Nanobody substitutions against an intracellular proteinase inhibitor

The target is an intracellular proteinase inhibitor from unclassified Candidatus Frackibacter, or possibly one domain of it.

Target sequence: MQNYHGNIVLRAYDPKSKKLTTEKEVPVSVLVGQEQNYDLEVKSLHAQSVATGHLLSLDLYNSGNAFCEPETDLIIKDAEGKFVERVALNLPEGVDRILPLRNQRVVGIAKNLKPGKYTAEINIKNEGKDLISTKKEFKVEAKN

Starting nanobody, numbered sequentially along the chain: EVQLVESGGGLVQAGGSLRLSCVASGITSKRDAAAWYRQPPGNERDWVATIYRDELFYADSVKGRFTVSRDNAKNTLYLQMNSLEPEDTATYYCWDAYLDIWGQGTLVTVSS

The predicted pose of the binder on its target:
Amino acid sequence: MQNYHGNIVLRAYDPKSKKLTTEKEVPVSVLVGQEQNYDLEVKSLHAQSVATGHLLSLDLYNSGNAFCEPETDLIIKDAEGKFVERVALNLPEGVDRILPLRNQRVVGIAKNLKPGKYTAEINIKNEGKDLISTKKEFKVEAKN
Amino acid sequence: EVQLVESGGGLVQAGGSLRLSCVASGITSKRDAAAWYRQPPGNERDWVATIYRDELFYADSVKGRFTVSRDNAKNTLYLQMNSLEPEDTATYYCWDAYLDIWGQGTLVTVSS
């Protein structure tokens, strides 16, 4: 069993001067056999007030060698540990995966948060299987 | 590099209407998590309206008068503002939640 890593390098040249104008590297991982490494890093969790609701955004980084199709759910508890709300966080419409070595934000809406401190229990599945379970504290600000 | 550019602001009489646009340039996904905010002169930025997928949310002060919509083919978010009041005078900003970026704003002045 072998896992092959590489980059697709996209280069664009000015047709007259022949000078390189754009270069992009796209990481690609191809597994031959059985071994895949799914590893997501959970970074920042932010809350932005939008009426009586809050847009919650979570920054993810794929540090693995295979793309992920994450299903992200937050269980939000208040400062006393009481359940408040379950919020699904989604990739943007039309984006179905996070490539290796890429950052991606997932977003959902919470409808029951008041100003205060909270703990989000973050659960991420990939293709129906549990990948991450972690916790992040965040704060919902009162309007000044 | 992605930028948000608001347009459509201007001077309008009370009771009038304006439509604001927020165009996202560059590589972007659909405009499925975005909002309008406004900053009245000398005041803090206030939330106005949000679109999240198929859900729409409005500040109480604009419900029934303002409508947010999107055109994904043009990467554009709209704010239709009807029955404008002098209290709606502000610089209007759009915000994209996935990109976490703001436009530079467009000024709306509503005269009595």
């Amino acid at each position: 069993m072998q896992n092959y890593h590489g980059n697709i390098v996209l280069r664009a040249y000015d047709p007259k001067s022949k000078k390189l104008t754009t270069e992009k590297e796209v990481p690609v991982s191809v597994l031959v056999g059985q071994e895949q490494n799914y590893d997501l890093e959970v970074k920042s969790l932010h809350a932005q007030s939008v009426a009586t609701g809050h847009l919650l955004s979570l920054d993810l980084y794929n540090s693995g060698n295979a793309f992920c199709e994450p299903e992200t759910d937050l269980i939000i508890k208040d400062a006393e540990g009481k359940f408040v709300e379950r919020v699904a966080l989604n990739l943007p419409e039309g984006v179905d995966r996070i490539l290796p070595l890429r950052n991606q934000r997932v977003v959902g809406i919470a409808k029951n948060l008041k100003p205060g401190k909270y703990t989000a229990e973050i659960n991420i599945k990939n293709e129906g299987k549990d990948l991450i379970s972690t916790k992040k504290e965040f704060k919902v600000e009162a309007k000044n | 590099e992605v930028q948000l550019v608001e347009s459509g602001g201007g001077l309008v009489q009370a009771g009038g209407s304006l439509r604001l646009s927020c165009v996202a340039s560059g590589i972007t996904s659909k405009r499925d998590a975005a909002a309008w905010y406004r900053q009245p002169p000398g005041n803090e930025r206030d939330w106005v309206a949000t679109i999240y997928r198929d859900e729409l949310f409005y500040a109480d002060s604009v419900k029934g008068r303002f409508t947010v919509s999107r055109d994904n083919a043009k990467n554009t978010l709209y704010l239709q503002m009807n029955s404008l009041e002098p209290e709606d005078t502000a610089t209007y900003y759009c915000w994209d939640a996935y990109l976490d970026i703001w436009g530079q704003g467009t000024l709306v002045t509503v005269s009595s």

All structures and outcomes here are computed predictions, and none has been verified by measurement.

Round 1. The substitution p.Arg31Phe falls in the binder's CDR1, where the arginine makes no lasting contact with the target. With it in place, predicted binding rises. The phenylalanine makes no lasting contact either, so the interface contacts do not explain the gain. Phe31 enters the baseline, the best design so far.

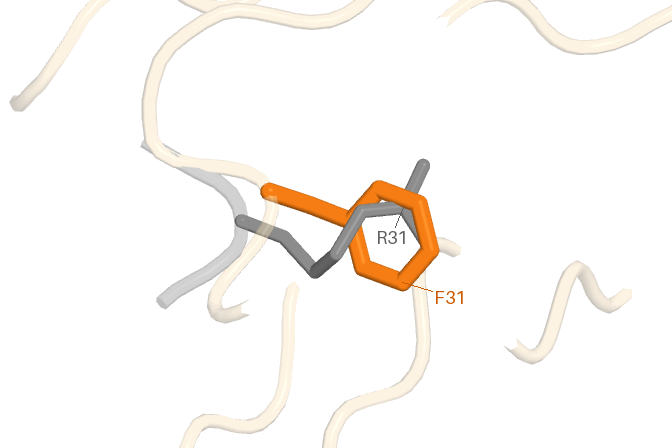
The p.Arg31Phe site, with the old side chain gray and the new one orange; target residues, blue in these close-ups, are too distant to appear. The close-ups each come from a single predicted structure, whose polar contacts are dashed; only those that persist from model to model count as bonds in the text.

Round 2. Two CDR2 substitutions come together, p.Tyr52Met and p.Phe57Ile. Tyr52 lies against the target's Leu55, Val107, Gly108 and Ile109, and hydrogen-bonds to Asn90 and the Val107 backbone. Phe57 also rests on Ile109. Under this pair, predicted affinity drops sharply. Met52 keeps target residues 107 to 109 but loses Leu55 and the hydrogen bonds, while Ile57 has no steady partner. Thinner coverage of this hydrophobic patch is a likely cause, though the two effects cannot be separated. The baseline stands.

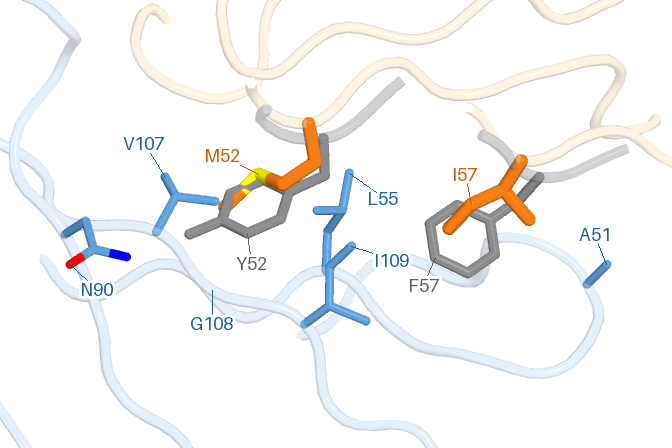
Substitutions p.Tyr52Met and p.Phe57Ile, with target Leu55, Asn90, Val107, Gly108 and Ile109.

Round 3. Next, p.Tyr52Asn alone replaces the same tyrosine, which spans the target's surface from Leu55 to Ile109. The binder ends up binding far worse in the model. Asn52 touches only Ile109. Asparagine can form hydrogen bonds, but it is probably too short and polar to replace a ring that both covers a hydrophobic surface and reaches Asn90. Tyr52 stays.

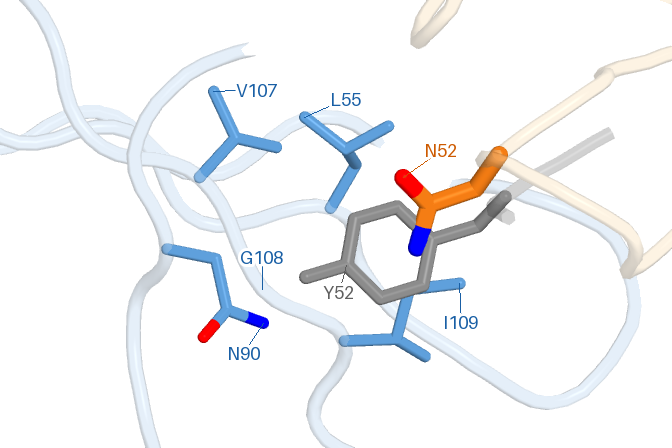
Substitution p.Tyr52Asn, with target Leu55, Asn90, Val107, Gly108 and Ile109.

Round 4. In CDR3, p.Trp95His accompanies p.Ala97Glu. Trp95 leans on the target's Gln48 and Leu55, and Ala97 hydrogen-bonds through its backbone to target Arg105. With these changes, the binder is expected to bind more avidly. His95 has no steady contact, but Glu97 keeps the backbone bond, reaches Leu55 and Val107, hydrogen-bonds to Ser57 and forms a salt bridge with Arg105. These additions plausibly outweigh the lost tryptophan contacts, although neither substitution is tested alone. Both are carried forward.

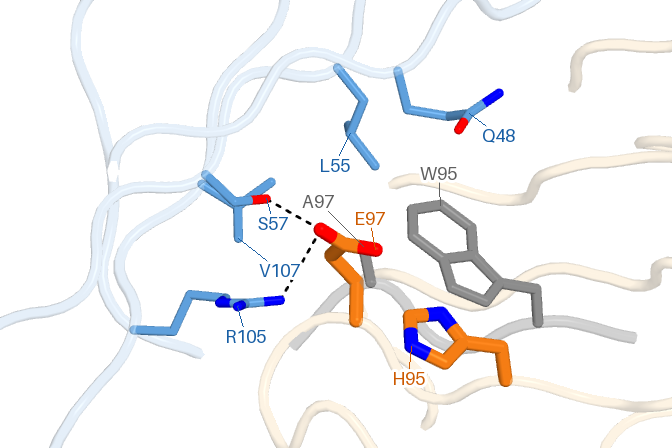
Substitutions p.Trp95His and p.Ala97Glu, with target Gln48, Leu55, Ser57, Arg105 and Val107.

Round 5. This round combines p.Thr50Trp in CDR2 with p.Glu97Trp. Thr50 sits against the target's Val50, while Glu97 engages Leu55, Ser57, Arg105 and Val107. The predicted effect on binding is detrimental. Trp50 adds Gln48 and Leu55, and Trp97 extends to His46 and Gln48, but the salt bridge from position 97 disappears, as does the bond between binder Tyr52 and target Asn90. Two bulky rings may crowd the interface even as they touch more of it. Neither is kept.

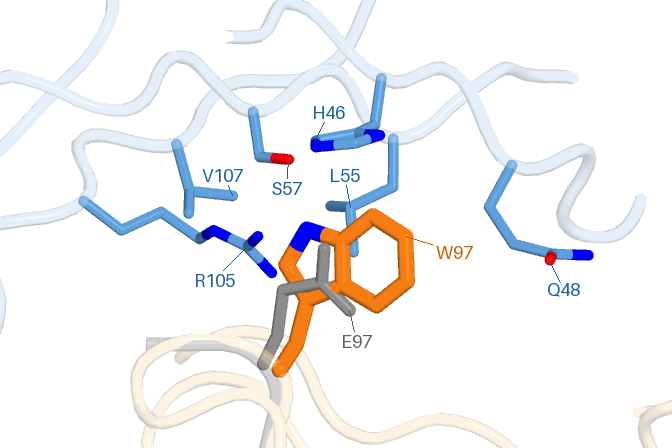
Substitution p.Glu97Trp, with target His46, Gln48, Leu55, Ser57, Arg105 and Val107.

Round 6. Back in CDR1, p.Lys30Pro replaces a lysine that only grazes the target's Glu93. The substitution leaves predicted affinity about where it was. Pro30 has no persistent contact, which suggests that the lysine contributes little despite the opposite charge nearby. The baseline keeps Lys30.

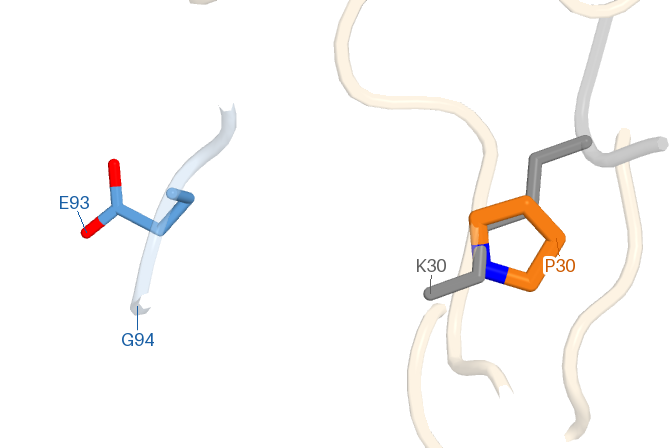
Substitution p.Lys30Pro, with target Glu93 and Gly94.

Round 7. Three substitutions arrive together: p.Thr28Lys, p.Lys30Ser and p.Glu97Val. Thr28 has no steady partner, Lys30 brushes target Glu93, and Glu97 has hydrophobic contacts alongside its bonds to target Ser57 and Arg105. With all three in place, modelled binding rises. Lys28 and Ser30 remain peripheral. Val97 gives up the Ser57 bond and the salt bridge but retains Leu55, Val107 and the backbone bond to Arg105. In the binder's framework, Tyr37 regains a hydrogen bond to target Gln48 and Arg70 a salt bridge to Glu93, both lost in round 4. A compact nonpolar side chain may suit position 97, but the credit belongs to the set, which becomes the baseline.

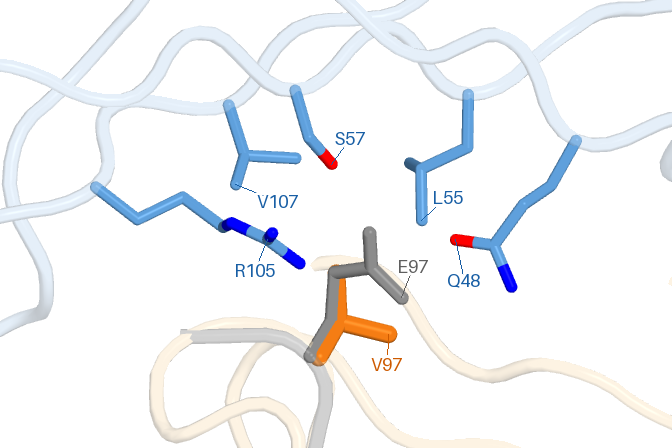
Substitution p.Glu97Val, with target Gln48, Leu55, Ser57, Arg105 and Val107.

Round 8. Here p.Asp32Thr, p.Tyr58Ile and p.Tyr98Glu alter all three CDRs. Asp32 lies against target Glu93 and bonds to its backbone, and Tyr58 skims Ala51. Tyr98 nestles among the target's Leu91, Pro92, Arg105, Val106 and Val107, hydrogen-bonding to the backbone of Asn90 and Leu91. Under these substitutions, computed affinity goes down steeply. Thr32 preserves the backbone bond and Ile58 still skims Ala51, but Glu98 retains only Pro92 and Val107. Trading a well-seated ring for a charge is the likeliest cause, though it is not isolated. The baseline is unchanged.

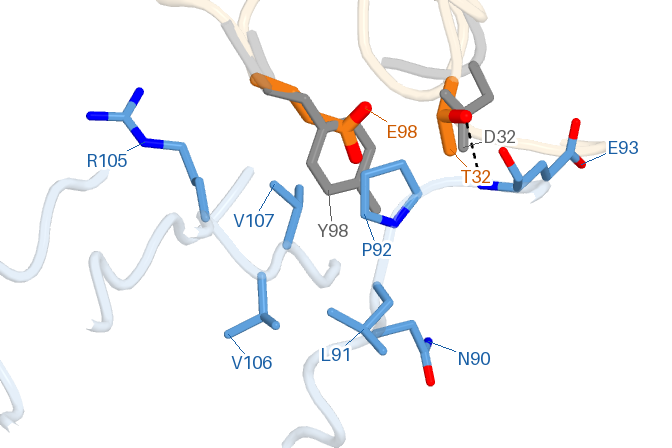
Substitutions p.Tyr98Glu and p.Asp32Thr, with target residues 90 to 93 and 105 to 107.

Round 9. This round pairs p.Arg53Ser in CDR2 with p.Tyr98Phe. Arg53 rests on target Asn90 and bonds to the Leu91 backbone, in the same loop that the Tyr98 hydroxyl holds. The binder ends up with weaker predicted binding. Phe98 preserves the ring's contacts but cannot make the hydroxyl's bonds, and Ser53 loses touch with the target. The binder's Asp32, Tyr52 and Arg70 also shed contacts with this loop, suggesting that a shared polar network loosens. Both substitutions are dropped.

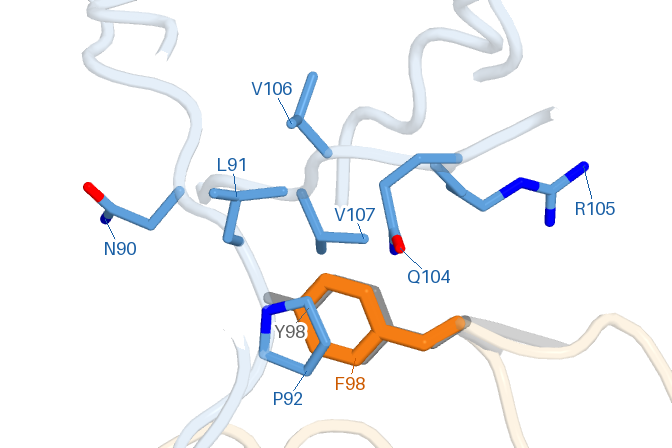
Substitution p.Tyr98Phe, with target Asn90, Leu91, Pro92 and residues 104 to 107.

Round 10. The substitution p.Val97Leu lengthens a side chain that meets the target's Leu55 and Val107. With it, the binder is predicted to bind much as before. Leu97 has the same partners and the same backbone bond to Arg105, so the site seems to accept either medium-sized aliphatic residue. Binder Tyr52 loses its bond to target Asn90 without an evident net cost. Val97 remains in the baseline.

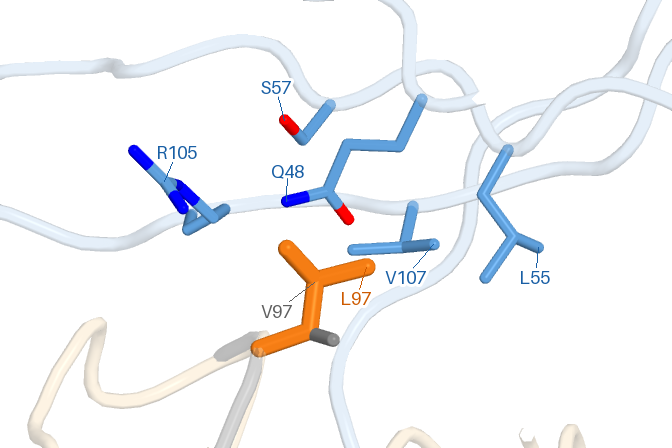
Substitution p.Val97Leu, with target Gln48, Leu55, Ser57, Arg105 and Val107.

Round 11. Now p.Thr50Leu joins p.Val97Glu, replacing the threonine beside target Val50 and the valine beside Leu55 and Val107. The modelled effect on binding is strongly detrimental. Leu50 still meets Val50, but the binder's Tyr52 loses Leu55 and its Phe57 loses Val50. Glu97 lacks the salt bridge, Ser57 bond and Val107 contact it had in round 4. Since glutamate was part of a predicted gain there, its value seems to depend on its surroundings, which the larger Leu50 may disturb. The baseline holds.

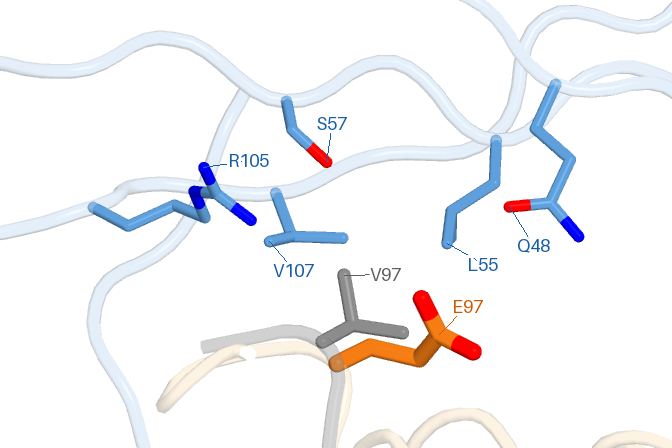
Substitution p.Val97Glu, with target Gln48, Leu55, Ser57, Arg105 and Val107.

Round 12. Both p.Tyr52Phe and p.Val97Ala trim residues that touch the target's Leu55 and Val107. Together they compromise predicted affinity. Phe52 keeps the ring's contacts but forfeits the hydrogen bonds to Asn90 and the Val107 backbone, while Ala97 retains only its backbone bond to Arg105. Either the missing hydroxyl or the reduced hydrophobic contact could be responsible. Neither change is adopted.

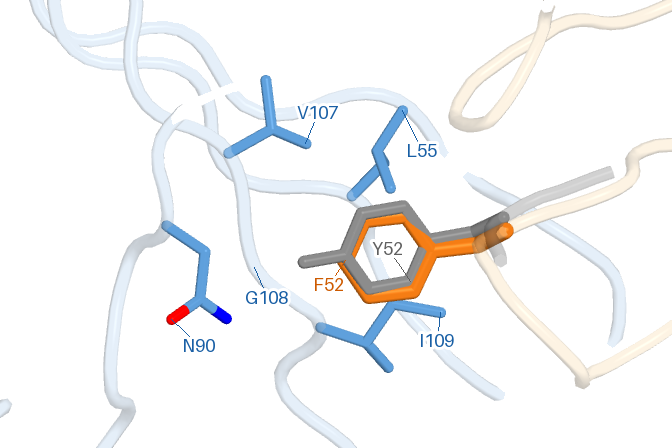
Substitution p.Tyr52Phe, with target Leu55, Asn90, Val107, Gly108 and Ile109.

Round 13. In CDR3, p.Asp100Tyr replaces an aspartate that forms a salt bridge with target Arg105. With the tyrosine in place, predicted binding falls. Tyr100 still touches Arg105 and hydrogen-bonds to His46, and its CDR3 neighbors gain bonds to target Gln48 and Arg105. However, the salt bridge is gone, along with the one between binder Glu55 and target Lys111 and the hydrogen bonds from binder Tyr37 to Gln48 and Tyr52 to Asn90. The new contacts apparently do not repay these losses, and Asp100 stays.

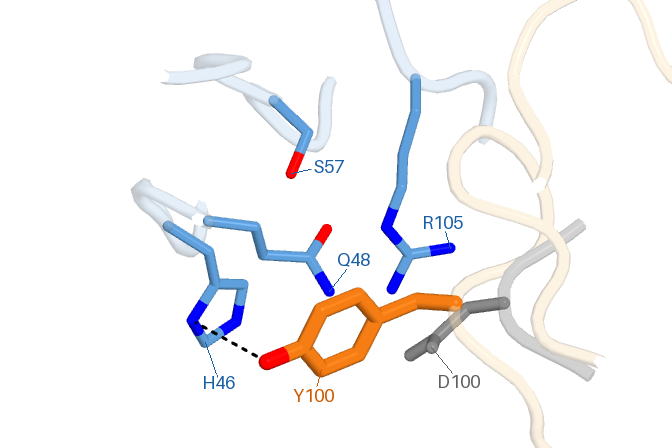
Substitution p.Asp100Tyr, with target His46, Gln48, Ser57 and Arg105.

Round 14. The single substitution p.Val97Trp revisits the valine that lies against target Leu55 and Val107. Under it, expected affinity goes down. Trp97 keeps the valine's contacts and adds Gln48 and Ser57, so lost partners do not explain the result. As round 5 also suggests, the indole may be too bulky to sit comfortably here. The baseline keeps valine.

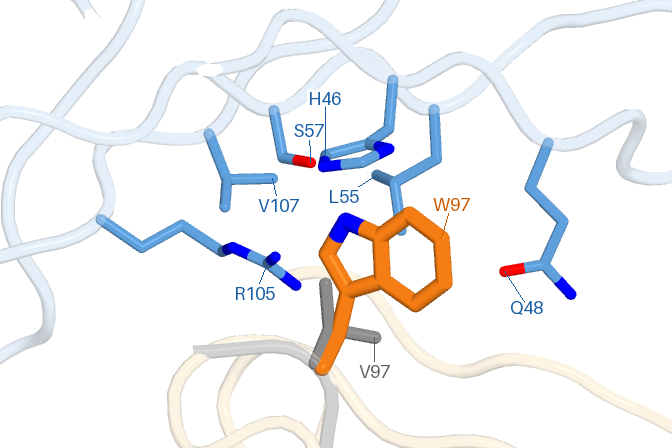
Substitution p.Val97Trp, with target His46, Gln48, Leu55, Ser57, Arg105 and Val107.

Round 15. This time p.Tyr52Phe comes with p.Tyr98Thr, changing both tyrosines that link the target's Val107 strand to its Asn90 loop. The binder ends up binding worse in the prediction. Phe52 again keeps its surface contacts without the hydrogen bonds, and Thr98 reaches only Pro92. Binder Arg53 shifts from Asn90 to Glu93, and Val97 loses Val107. Threonine is probably too small to fill the tyrosine's place, though its share of the loss is unknown. Both tyrosines remain.

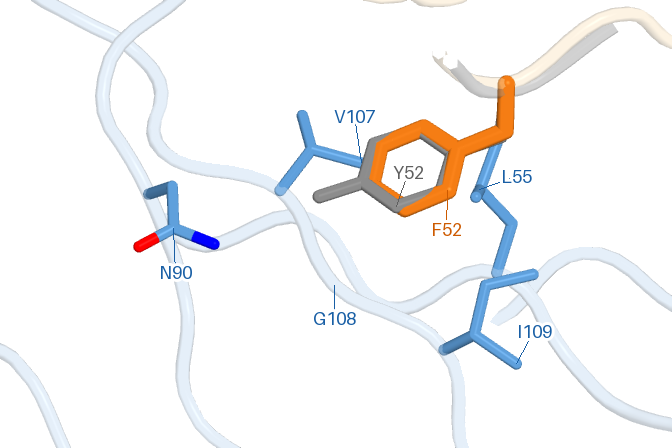
Substitution p.Tyr52Phe, with target Leu55, Asn90 and residues 107 to 109.

Round 16. In CDR1, p.Asp32Tyr replaces an aspartate that bonds to the backbone of target Glu93 while sitting close to its negative side chain. With this change, the binder is predicted to bind less avidly. Tyr32 removes the like-charge pairing and touches Pro92 and Glu93, but loses the backbone bond. The binder's Arg53 and Tyr98 also release the Leu91 backbone, and Arg70 loses its salt bridge to Glu93. The large ring seems to disrupt more than the charge relief is worth. Asp32 is retained.

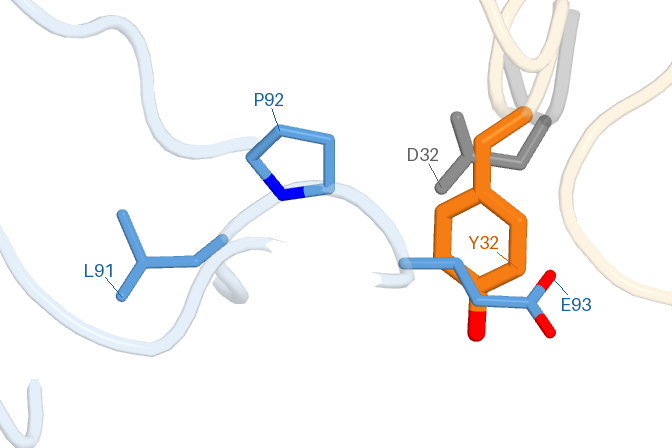
Substitution p.Asp32Tyr, with target Leu91, Pro92 and Glu93.

Round 17. The adjacent substitutions p.Val97Gln and p.Tyr98Asn replace the CDR3 residues that cover the target's Leu55, Leu91, Pro92 and residues 105 to 107. Their predicted effect on binding is severely detrimental. The model cannot place this binder reliably, so no new contacts can be assigned. Polar amides are plausibly poor partners for this largely hydrophobic surface. The baseline is unaffected.

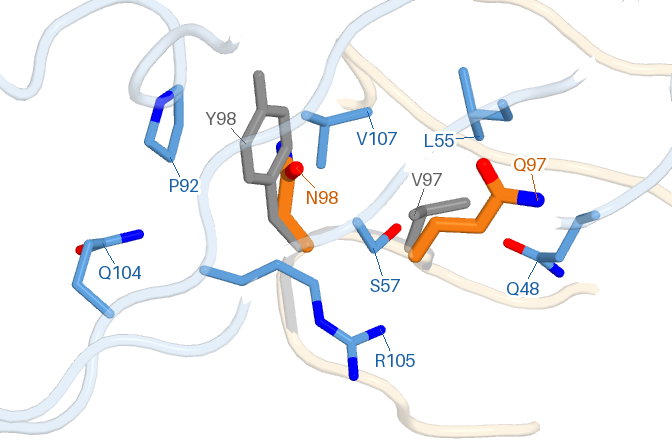
Substitutions p.Val97Gln and p.Tyr98Asn laid onto the earlier design's pose, with target Leu55, Pro92, Arg105 and Val107.

Round 18. This round brings together p.Ser30Asp, p.Thr50Ile and p.Tyr52Phe. Ser30 grazes target Glu93, Thr50 meets Val50, and Tyr52 covers the patch around Val107 while bonding to Asn90. The combination greatly compromises predicted affinity. Asp30 and Ile50 keep the same partners, but Phe52 lacks the hydrogen bonds, binder Arg70 loses its salt bridge to Glu93, and Val97 loses Val107. A new hydrogen bond from binder Trp47 to the target's Ser49 backbone appears not to compensate. The missing hydroxyl, added bulk at 50 and negative charge near Glu93 could each contribute. None is carried forward.

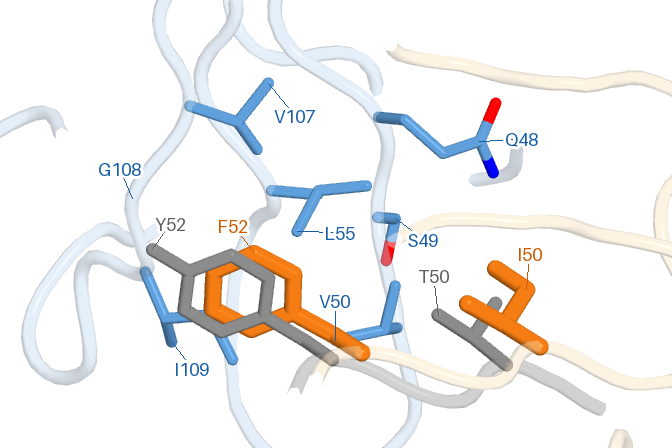
Substitutions p.Thr50Ile and p.Tyr52Phe, with target Val50, Leu55, Val107, Gly108 and Ile109.

The best design overall is the baseline from round 7, carrying p.Thr28Lys, p.Lys30Ser, p.Arg31Phe, p.Trp95His and p.Ala97Val. It is predicted to bind far better than the starting nanobody, with a confidently modelled interface.

Final sequence: EVQLVESGGGLVQAGGSLRLSCVASGIKSSFDAAAWYRQPPGNERDWVATIYRDELFYADSVKGRFTVSRDNAKNTLYLQMNSLEPEDTATYYCHDVYLDIWGQGTLVTVSS

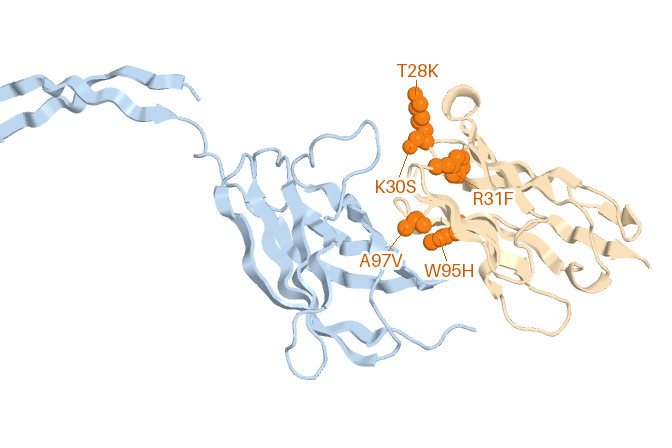
The final complex, with the target pale blue, the binder pale orange and side chains that differ from the start as orange spheres.

The predictions favor a binder that covers the target's hydrophobic strands around Leu55, Val107 and Ile109 while hydrogen-bonding to the loop from Asn90 to Glu93. Tyrosines at binder positions 52 and 98 do both jobs. Every variant lacking either has weaker predicted binding, although only p.Tyr52Asn tests such a change alone. Position 97 suits valine or leucine, with glutamate apparently dependent on context.

Around this core, the model favors keeping the binder's Asp100 opposite target Arg105, and Asp32 and Arg53 along the target loop. Binder Trp47, Thr50 and Phe57 cover target Val50, while Glu55 and Arg70 pair with target Lys111 and Glu93. Phe31 helps for reasons the contacts do not reveal. The predictions argue against small or charged replacements for the tyrosines, bulky rings at 32, 97 or 100, and probably larger residues at 50, which are tried only alongside other changes.